# A nanobody against a HicB-like antitoxin, mutation by mutation

A phenylalanine on a β-strand offers its ring to the binder at this site, with another phenylalanine and some acidic side chains nearby. The target is a HicB-like antitoxin domain-containing protein from Lentilactobacillus, and the binder is a 113-residue nanobody. All structures and changes in binding described here are computed, not measured.

Target sequence: MKSDIVIYPVVLVEDGSHYFVEAPDFPNGFTQGDNMIDAIKMAMDLIGNLLQDKTNYPKPSEIGTISLKANEQVVYVSVDLTEFRMQHPEVTKIAVEIPAYLDQLAREHELNLSQVTTSVLKTKFGC

Starting nanobody: DVQLVESGGGLVQPGGSLRLSCAASESLASILIVAWYRQGPGEQRELVAVIMGEKYTRYADSVKGRFTISRDNAKNMVYLLMSNLRPEDTAVYYCNRGNGRPWGQGTQVTVSS

Numbering runs sequentially along each chain, not by an antibody scheme. In the starting model, the nanobody's CDR1 loop lays Leu32 against target His18, Phe20 and Gln32, and Ile33 against target Phe20, Phe30 and Thr31. From CDR2, Arg58 forms salt bridges with target Glu22 and Glu72, while Asn99 in CDR3 bonds backbone to backbone with target Asn28.

Each round mutates the best design so far, called the reference, and is compared with it.

## Round 1: I33N and G100T

Once I33N and G100T are introduced, the predicted interaction weakens. Binder Ile33 lies against target Phe20, Phe30 and Thr31, while Gly100 only grazes target Asn28. The variant cannot be placed reliably. Polar asparagine may suit the aromatic patch poorly, but neither mutation is tested alone.

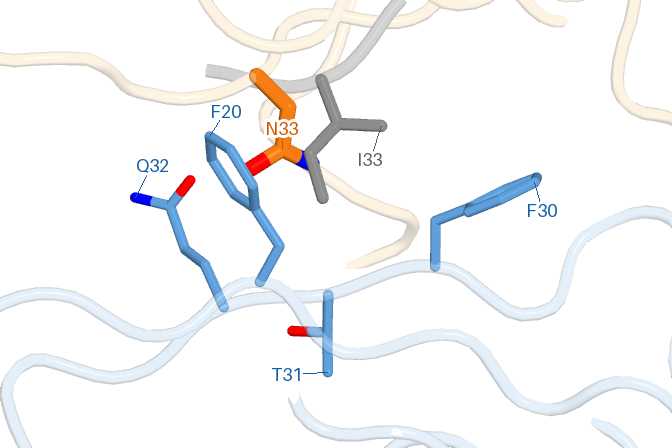
I33N near target Phe20, Phe30 and Thr31, with the old side chain gray, the new one orange and target residues blue. The close-ups each come from a single predicted structure, whose polar contacts are dashed; the description keeps to bonds found in a majority of the models.

## Round 2: Y56N and R58T

In predicted binding, Y56N with R58T is a step backward. The binder gives up a ring resting on target Val13 and the positive charge paired with target Glu22 and Glu72. Either loss could matter, and the new contacts are uncertain.

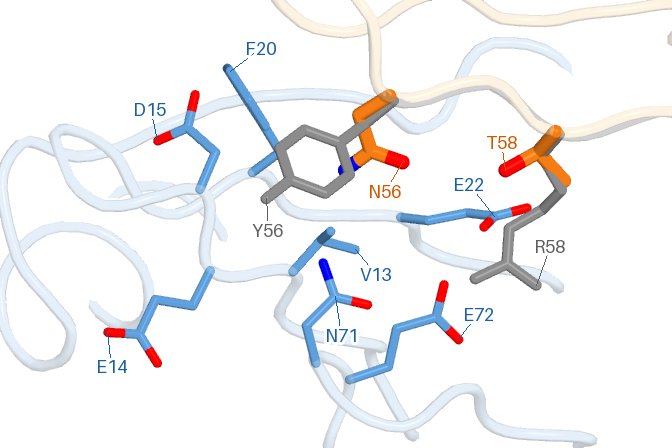
Y56N and R58T, overlaid on the reference pose, near target Val13, Glu22 and Glu72.

## Round 3: R101E

According to the prediction, R101E makes the binder better at holding the target, and it joins the reference. Neither arginine nor glutamate at this CDR3 position touches the target steadily, so direct contacts do not explain the gain.

Elsewhere, binder Gly98 gains a backbone hydrogen bond with target Phe30, and Ile33 reaches target Gln32. Binder Thr57 and Asn99 let go of target Lys69 and Leu46, respectively. The charge reversal may change how the loop settles.

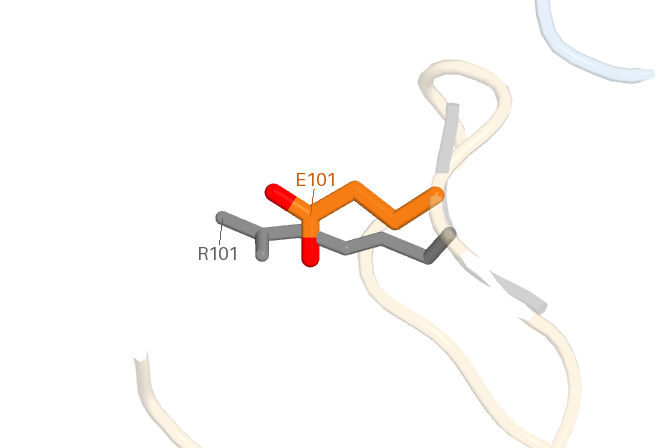
R101E, with no target residue close enough to draw.

## Round 4: G53A and R58Q

With G53A and R58Q in place, the modelled interaction weakens sharply. Binder Gly53 skims target Asp15 and Phe20, where a methyl group might crowd, and neutral glutamine cannot keep Arg58's salt bridge to target Glu22. No dependable structure emerges to distinguish these explanations.

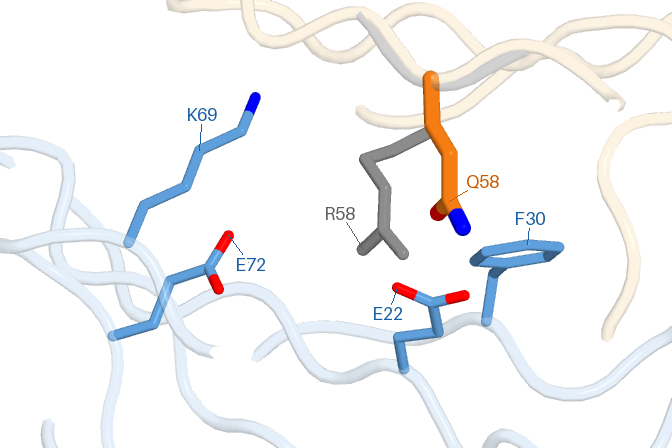
R58Q, overlaid on the reference pose, near target Glu22, Phe30 and Glu72.

## Round 5: G100D

For computed binding, G100D is a setback. Binder Gly100 brushes target Asn28 and Leu50, whereas aspartate rests against that leucine. Closer contact need not help: a carboxylate beside a hydrocarbon may shed water without finding a polar partner.

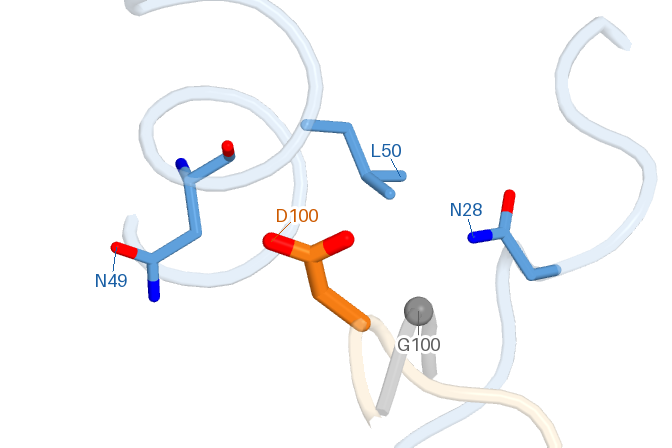
G100D beside target Asn28, Asn49 and Leu50.

## Round 6: M52V and Y56H

The prediction has M52V and Y56H leaving the binder far worse at holding the target. Binder Met52 covers target Phe20, and Tyr56 lies on target Val13 and Asp15, hydrogen-bonding to Asn71 and the Glu14 backbone there. Both replacements are shorter and may fall out of reach, though the variant's placement is unresolved.

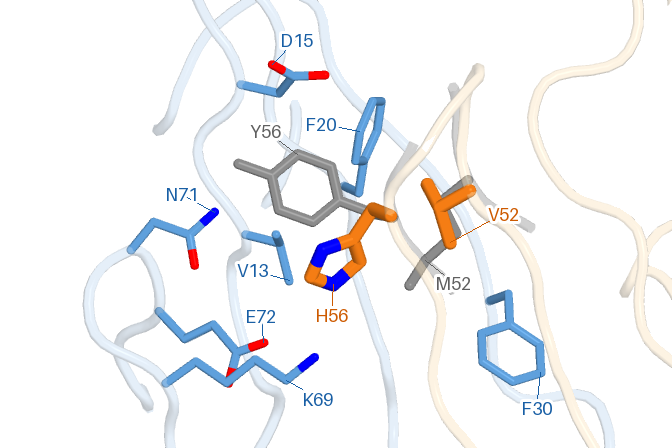
M52V and Y56H near target Val13, Asp15, Phe20 and Asn71.

## Round 7: G98L

Once G98L is introduced, the predicted interaction stays about as strong, and the reference keeps Gly98. Leucine trades glycine's backbone hydrogen bond with target Phe30 for packing against that residue. Binder Met52 and Arg58 also gain contact with it, but Ile33 loses it and binder Tyr37 leaves target Pro27. Gains and losses appear to cancel.

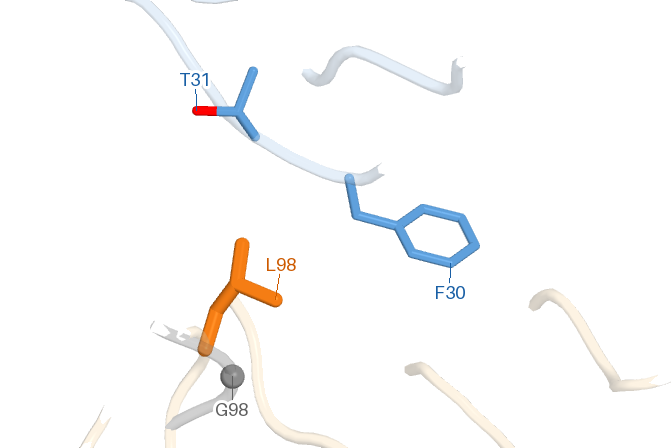
G98L near target Phe30 and Thr31, with the old binder overlaid on the new pose.

## Round 8: L32Y

In modelled binding, L32Y is a long step backward. Tyrosine keeps leucine's contacts with target His18 and Gln32 but misses Phe20, and binder Ile33 slips off target Gln32. A large, flat ring seems to fit poorly where branched leucine sits.

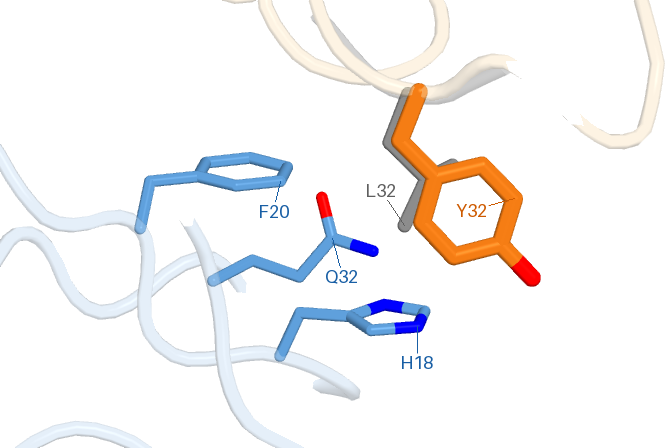
L32Y among target His18, Phe20 and Gln32.

## Round 9: G53T and G98L

Together, G53T and G98L are predicted to make the binder much worse at holding the target. No trustworthy arrangement is found. Since G98L alone is neutral, suspicion falls on Thr53, at least in this pairing. The binder's loop may need glycine's small size or flexibility beside target Asp15 and Phe20.

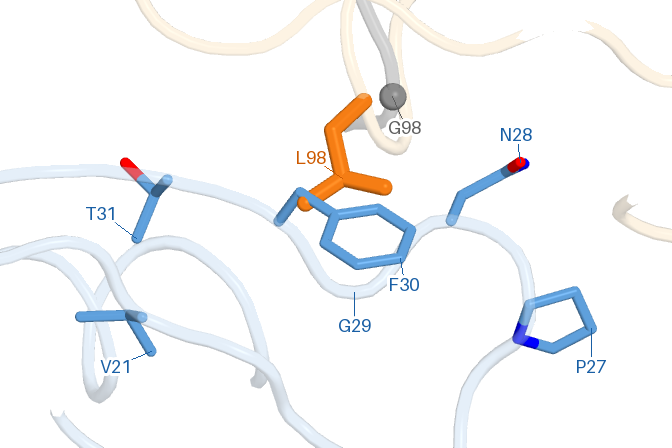
G98L, overlaid on the reference pose, near target Pro27, Asn28 and Phe30.

## Round 10: L32F

After L32F, the computed interaction weakens greatly. Binder Leu32 nestles among target His18, Phe20 and Gln32, but the phenylalanine variant has no clear placement. As this ring lacks tyrosine's hydroxyl, shape or bulk is the likelier problem for both.

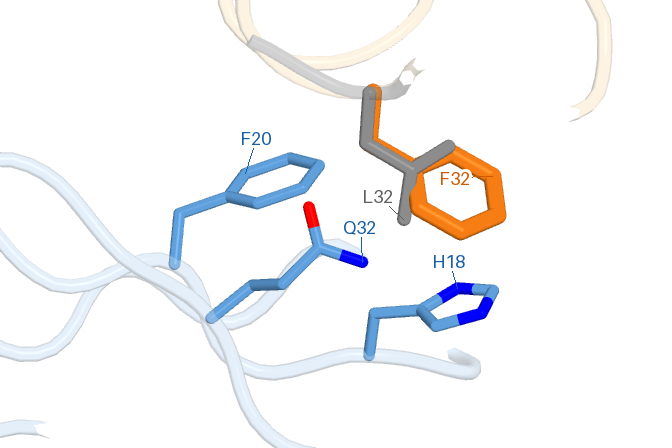
L32F with target His18, Phe20 and Gln32.

## Round 11: R58N

In expected binding, R58N falls behind the reference. The salt bridge to target Glu22 becomes a hydrogen bond, probably a weaker substitute without the opposite charge. Binder Thr57 regains its bond to target Lys69, while Ile33 loses target Gln32.

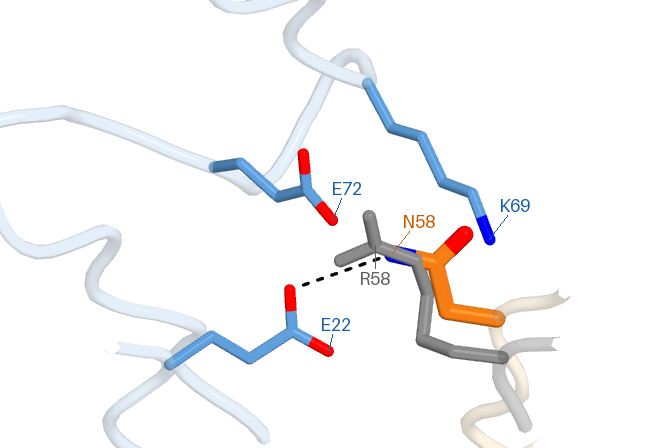
R58N near target Glu22, Lys69 and Glu72.

## Round 12: V50W

By the prediction, V50W leaves the binder far less able to hold the target. Binder Val50 already touches target Phe30, so there may be no room for tryptophan's double ring. The variant's structure is too uncertain to confirm a clash.

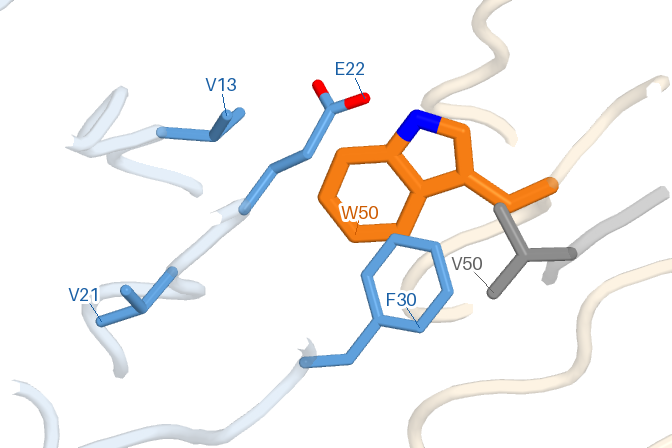
V50W near target Val13, Glu22 and Phe30.

## Round 13: G98P

Once G98P is introduced, the predicted interaction strengthens, and the reference now carries it alongside R101E. Proline has no backbone NH to donate, and the hydrogen bond with target Phe30 gives way to packing. Binder Arg58 also meets that residue and Asn99 gains a bond to the target's Asn28 backbone, although binder Tyr37 releases target Pro27.

Leucine makes a similar trade without benefit, which suggests that proline's compact ring or its stiffening of CDR3 makes the difference.

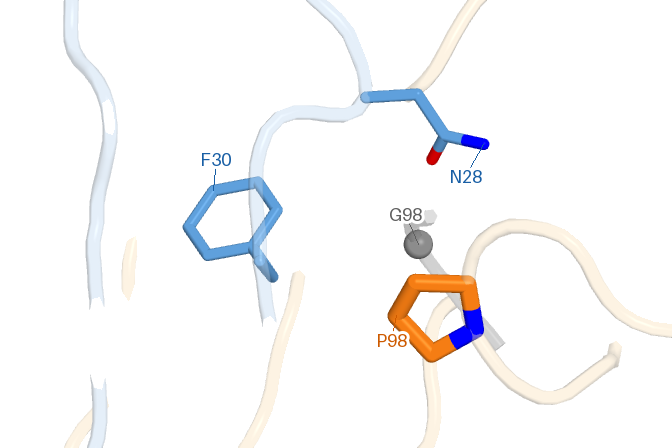
G98P beside target Asn28 and Phe30.

## Round 14: Y56H and N99Q

In predicted binding, Y56H with N99Q is an improvement, and both enter the reference. Histidine keeps tyrosine's contacts with target Val13, Asp15 and Phe20, but leaves Asn71 and hydrogen-bonds to Asp15 instead. The longer Gln99 gives up some hydrogen bonding to target Asn28, keeps the bond to its backbone and reaches target Leu46.

Neither mutation can be credited alone. Still, the result suggests that histidine is not inherently unsuitable here, despite round 6.

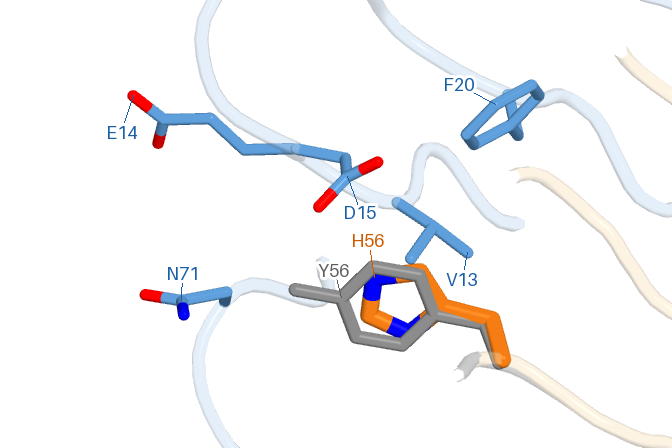
Y56H among target Val13, Asp15, Phe20 and Asn71.

## Round 15: L32V and P98D

According to the model, L32V and P98D make the binder much worse at holding the target. Valine shortens the reach toward target His18, Phe20 and Gln32, and aspartate puts a charge where proline meets target Phe30. Both are plausible costs, but the new contacts cannot be read with confidence.

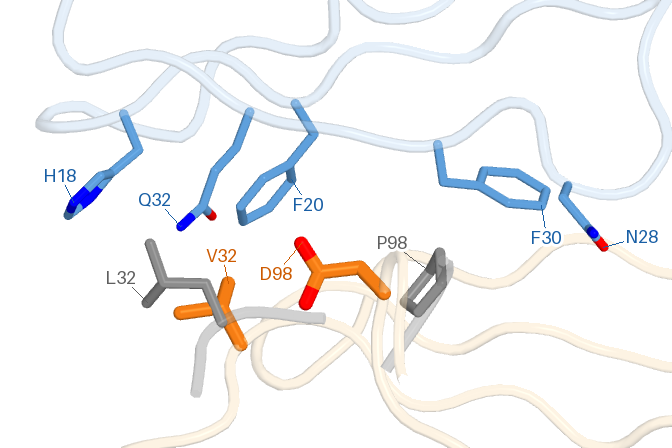
L32V and P98D near target His18, Phe20, Phe30 and Gln32.

## Round 16: R58S

With R58S, the computed interaction weakens. Serine still touches target Phe30 and hydrogen-bonds to Glu22, but the salt bridges to target Glu22 and Glu72 are gone. Their loss apparently outweighs any relief from removing a positive charge near target Lys69.

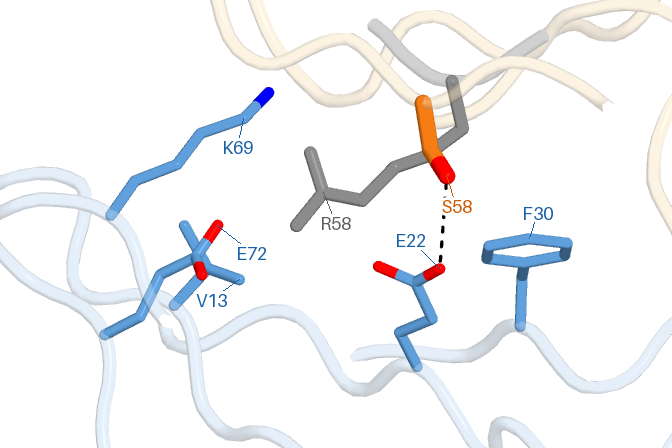
R58S near target Glu22, Phe30, Lys69 and Glu72.

## Round 17: L32V and P98E

For modelled binding, L32V with P98E is a major setback. Binder Val32 keeps target Phe20 and Gln32 but misses His18, and Glu98 brings a charged side chain against target Phe30. Binder Gln99 gains a bond to target Thr31, while Ile33 and Met52 lose their packing on target Gln32 and Phe30, and Tyr37 its bond to target Asn28. Either mutation could be responsible.

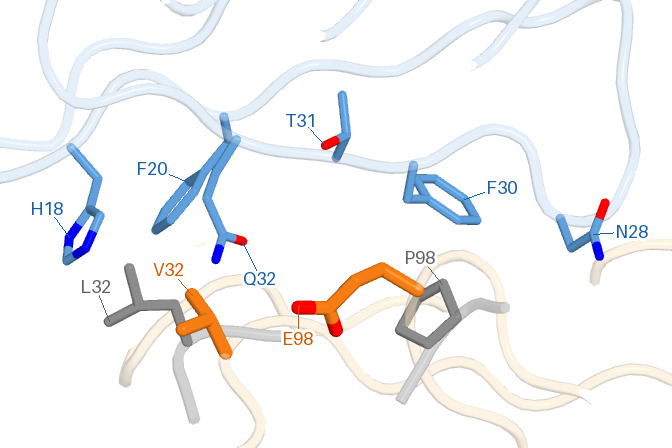
L32V and P98E near target His18, Phe20, Phe30 and Thr31.

## Round 18: L32E and R58A

L32E and R58A are predicted to loosen the binder's hold greatly. Binder Glu32 loses target His18 and carries a charge toward Phe20. Ala58 retains target Phe30 but cannot pair with the glutamates, and binder His56 loses its bond to target Asp15. The cost may come from both sites.

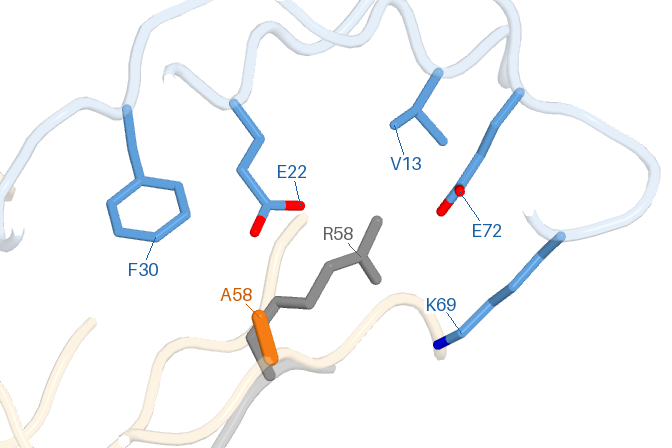
R58A near target Glu22, Phe30 and Glu72.

## Round 19: R58Y

Once R58Y is introduced, the expected interaction weakens. Tyrosine rests against target Phe30, as arginine does, but engages neither Glu22 nor Glu72. Bulk alone seems unable to replace the charge.

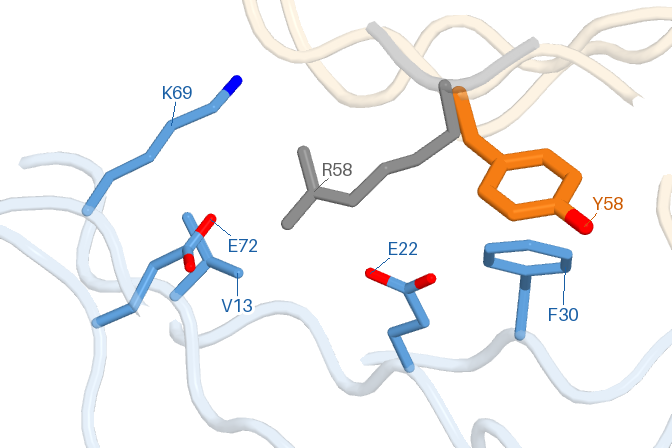
R58Y beside target Glu22, Phe30 and Glu72.

## The design with Y56H, G98P, N99Q and R101E

The best design overall is the reference from round 14. It is predicted to bind far better than the starting nanobody, and its interface is modelled with confidence.

Final sequence: DVQLVESGGGLVQPGGSLRLSCAASESLASILIVAWYRQGPGEQRELVAVIMGEKHTRYADSVKGRFTISRDNAKNMVYLLMSNLRPEDTAVYYCNRPQGEPWGQGTQVTVSS

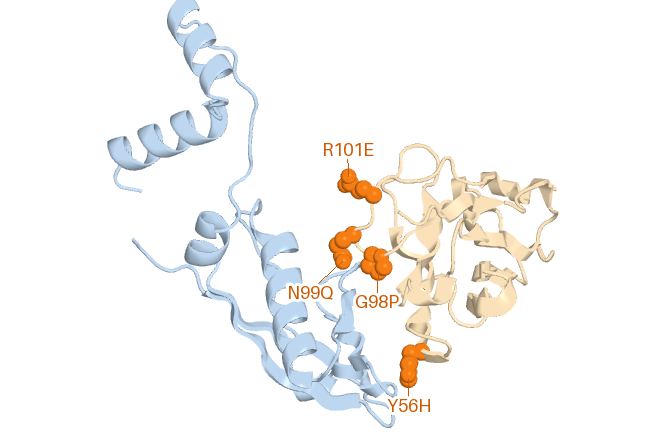
The final complex, with the target pale blue, the binder pale orange and the side chains from Y56H, G98P, N99Q and R101E as orange spheres.

## What this target wants from a binder

The predictions favor closely fitted, nonaromatic hydrophobic side chains over the target's phenylalanines. Binder Leu32, Ile33 and Met52 cover target Phe20, while binder Ile33, Leu47, Val50, Met52 and Pro98 surround target Phe30. Leucine fares best of the residues tried at binder position 32, and proline at 98.

Around this core, they favor polar partners. Binder Arg58 pairs with target Glu22 and Glu72, and every variant lacking it does worse. Binder His56 and Gln99, favored as a pair, bond to target Asp15 and the Asn28 backbone. Glutamate is preferred to arginine at binder position 101, apparently indirectly.

In the binder, the predictions argue against aromatic rings at 32, tryptophan at 50, aspartate at 100 and neutral replacements at 58. More tentatively, because the evidence comes from paired mutations, they favor keeping Ile33, Met52 and Gly53 and avoiding acidic side chains at 32 and 98, next to the target's aromatic rings.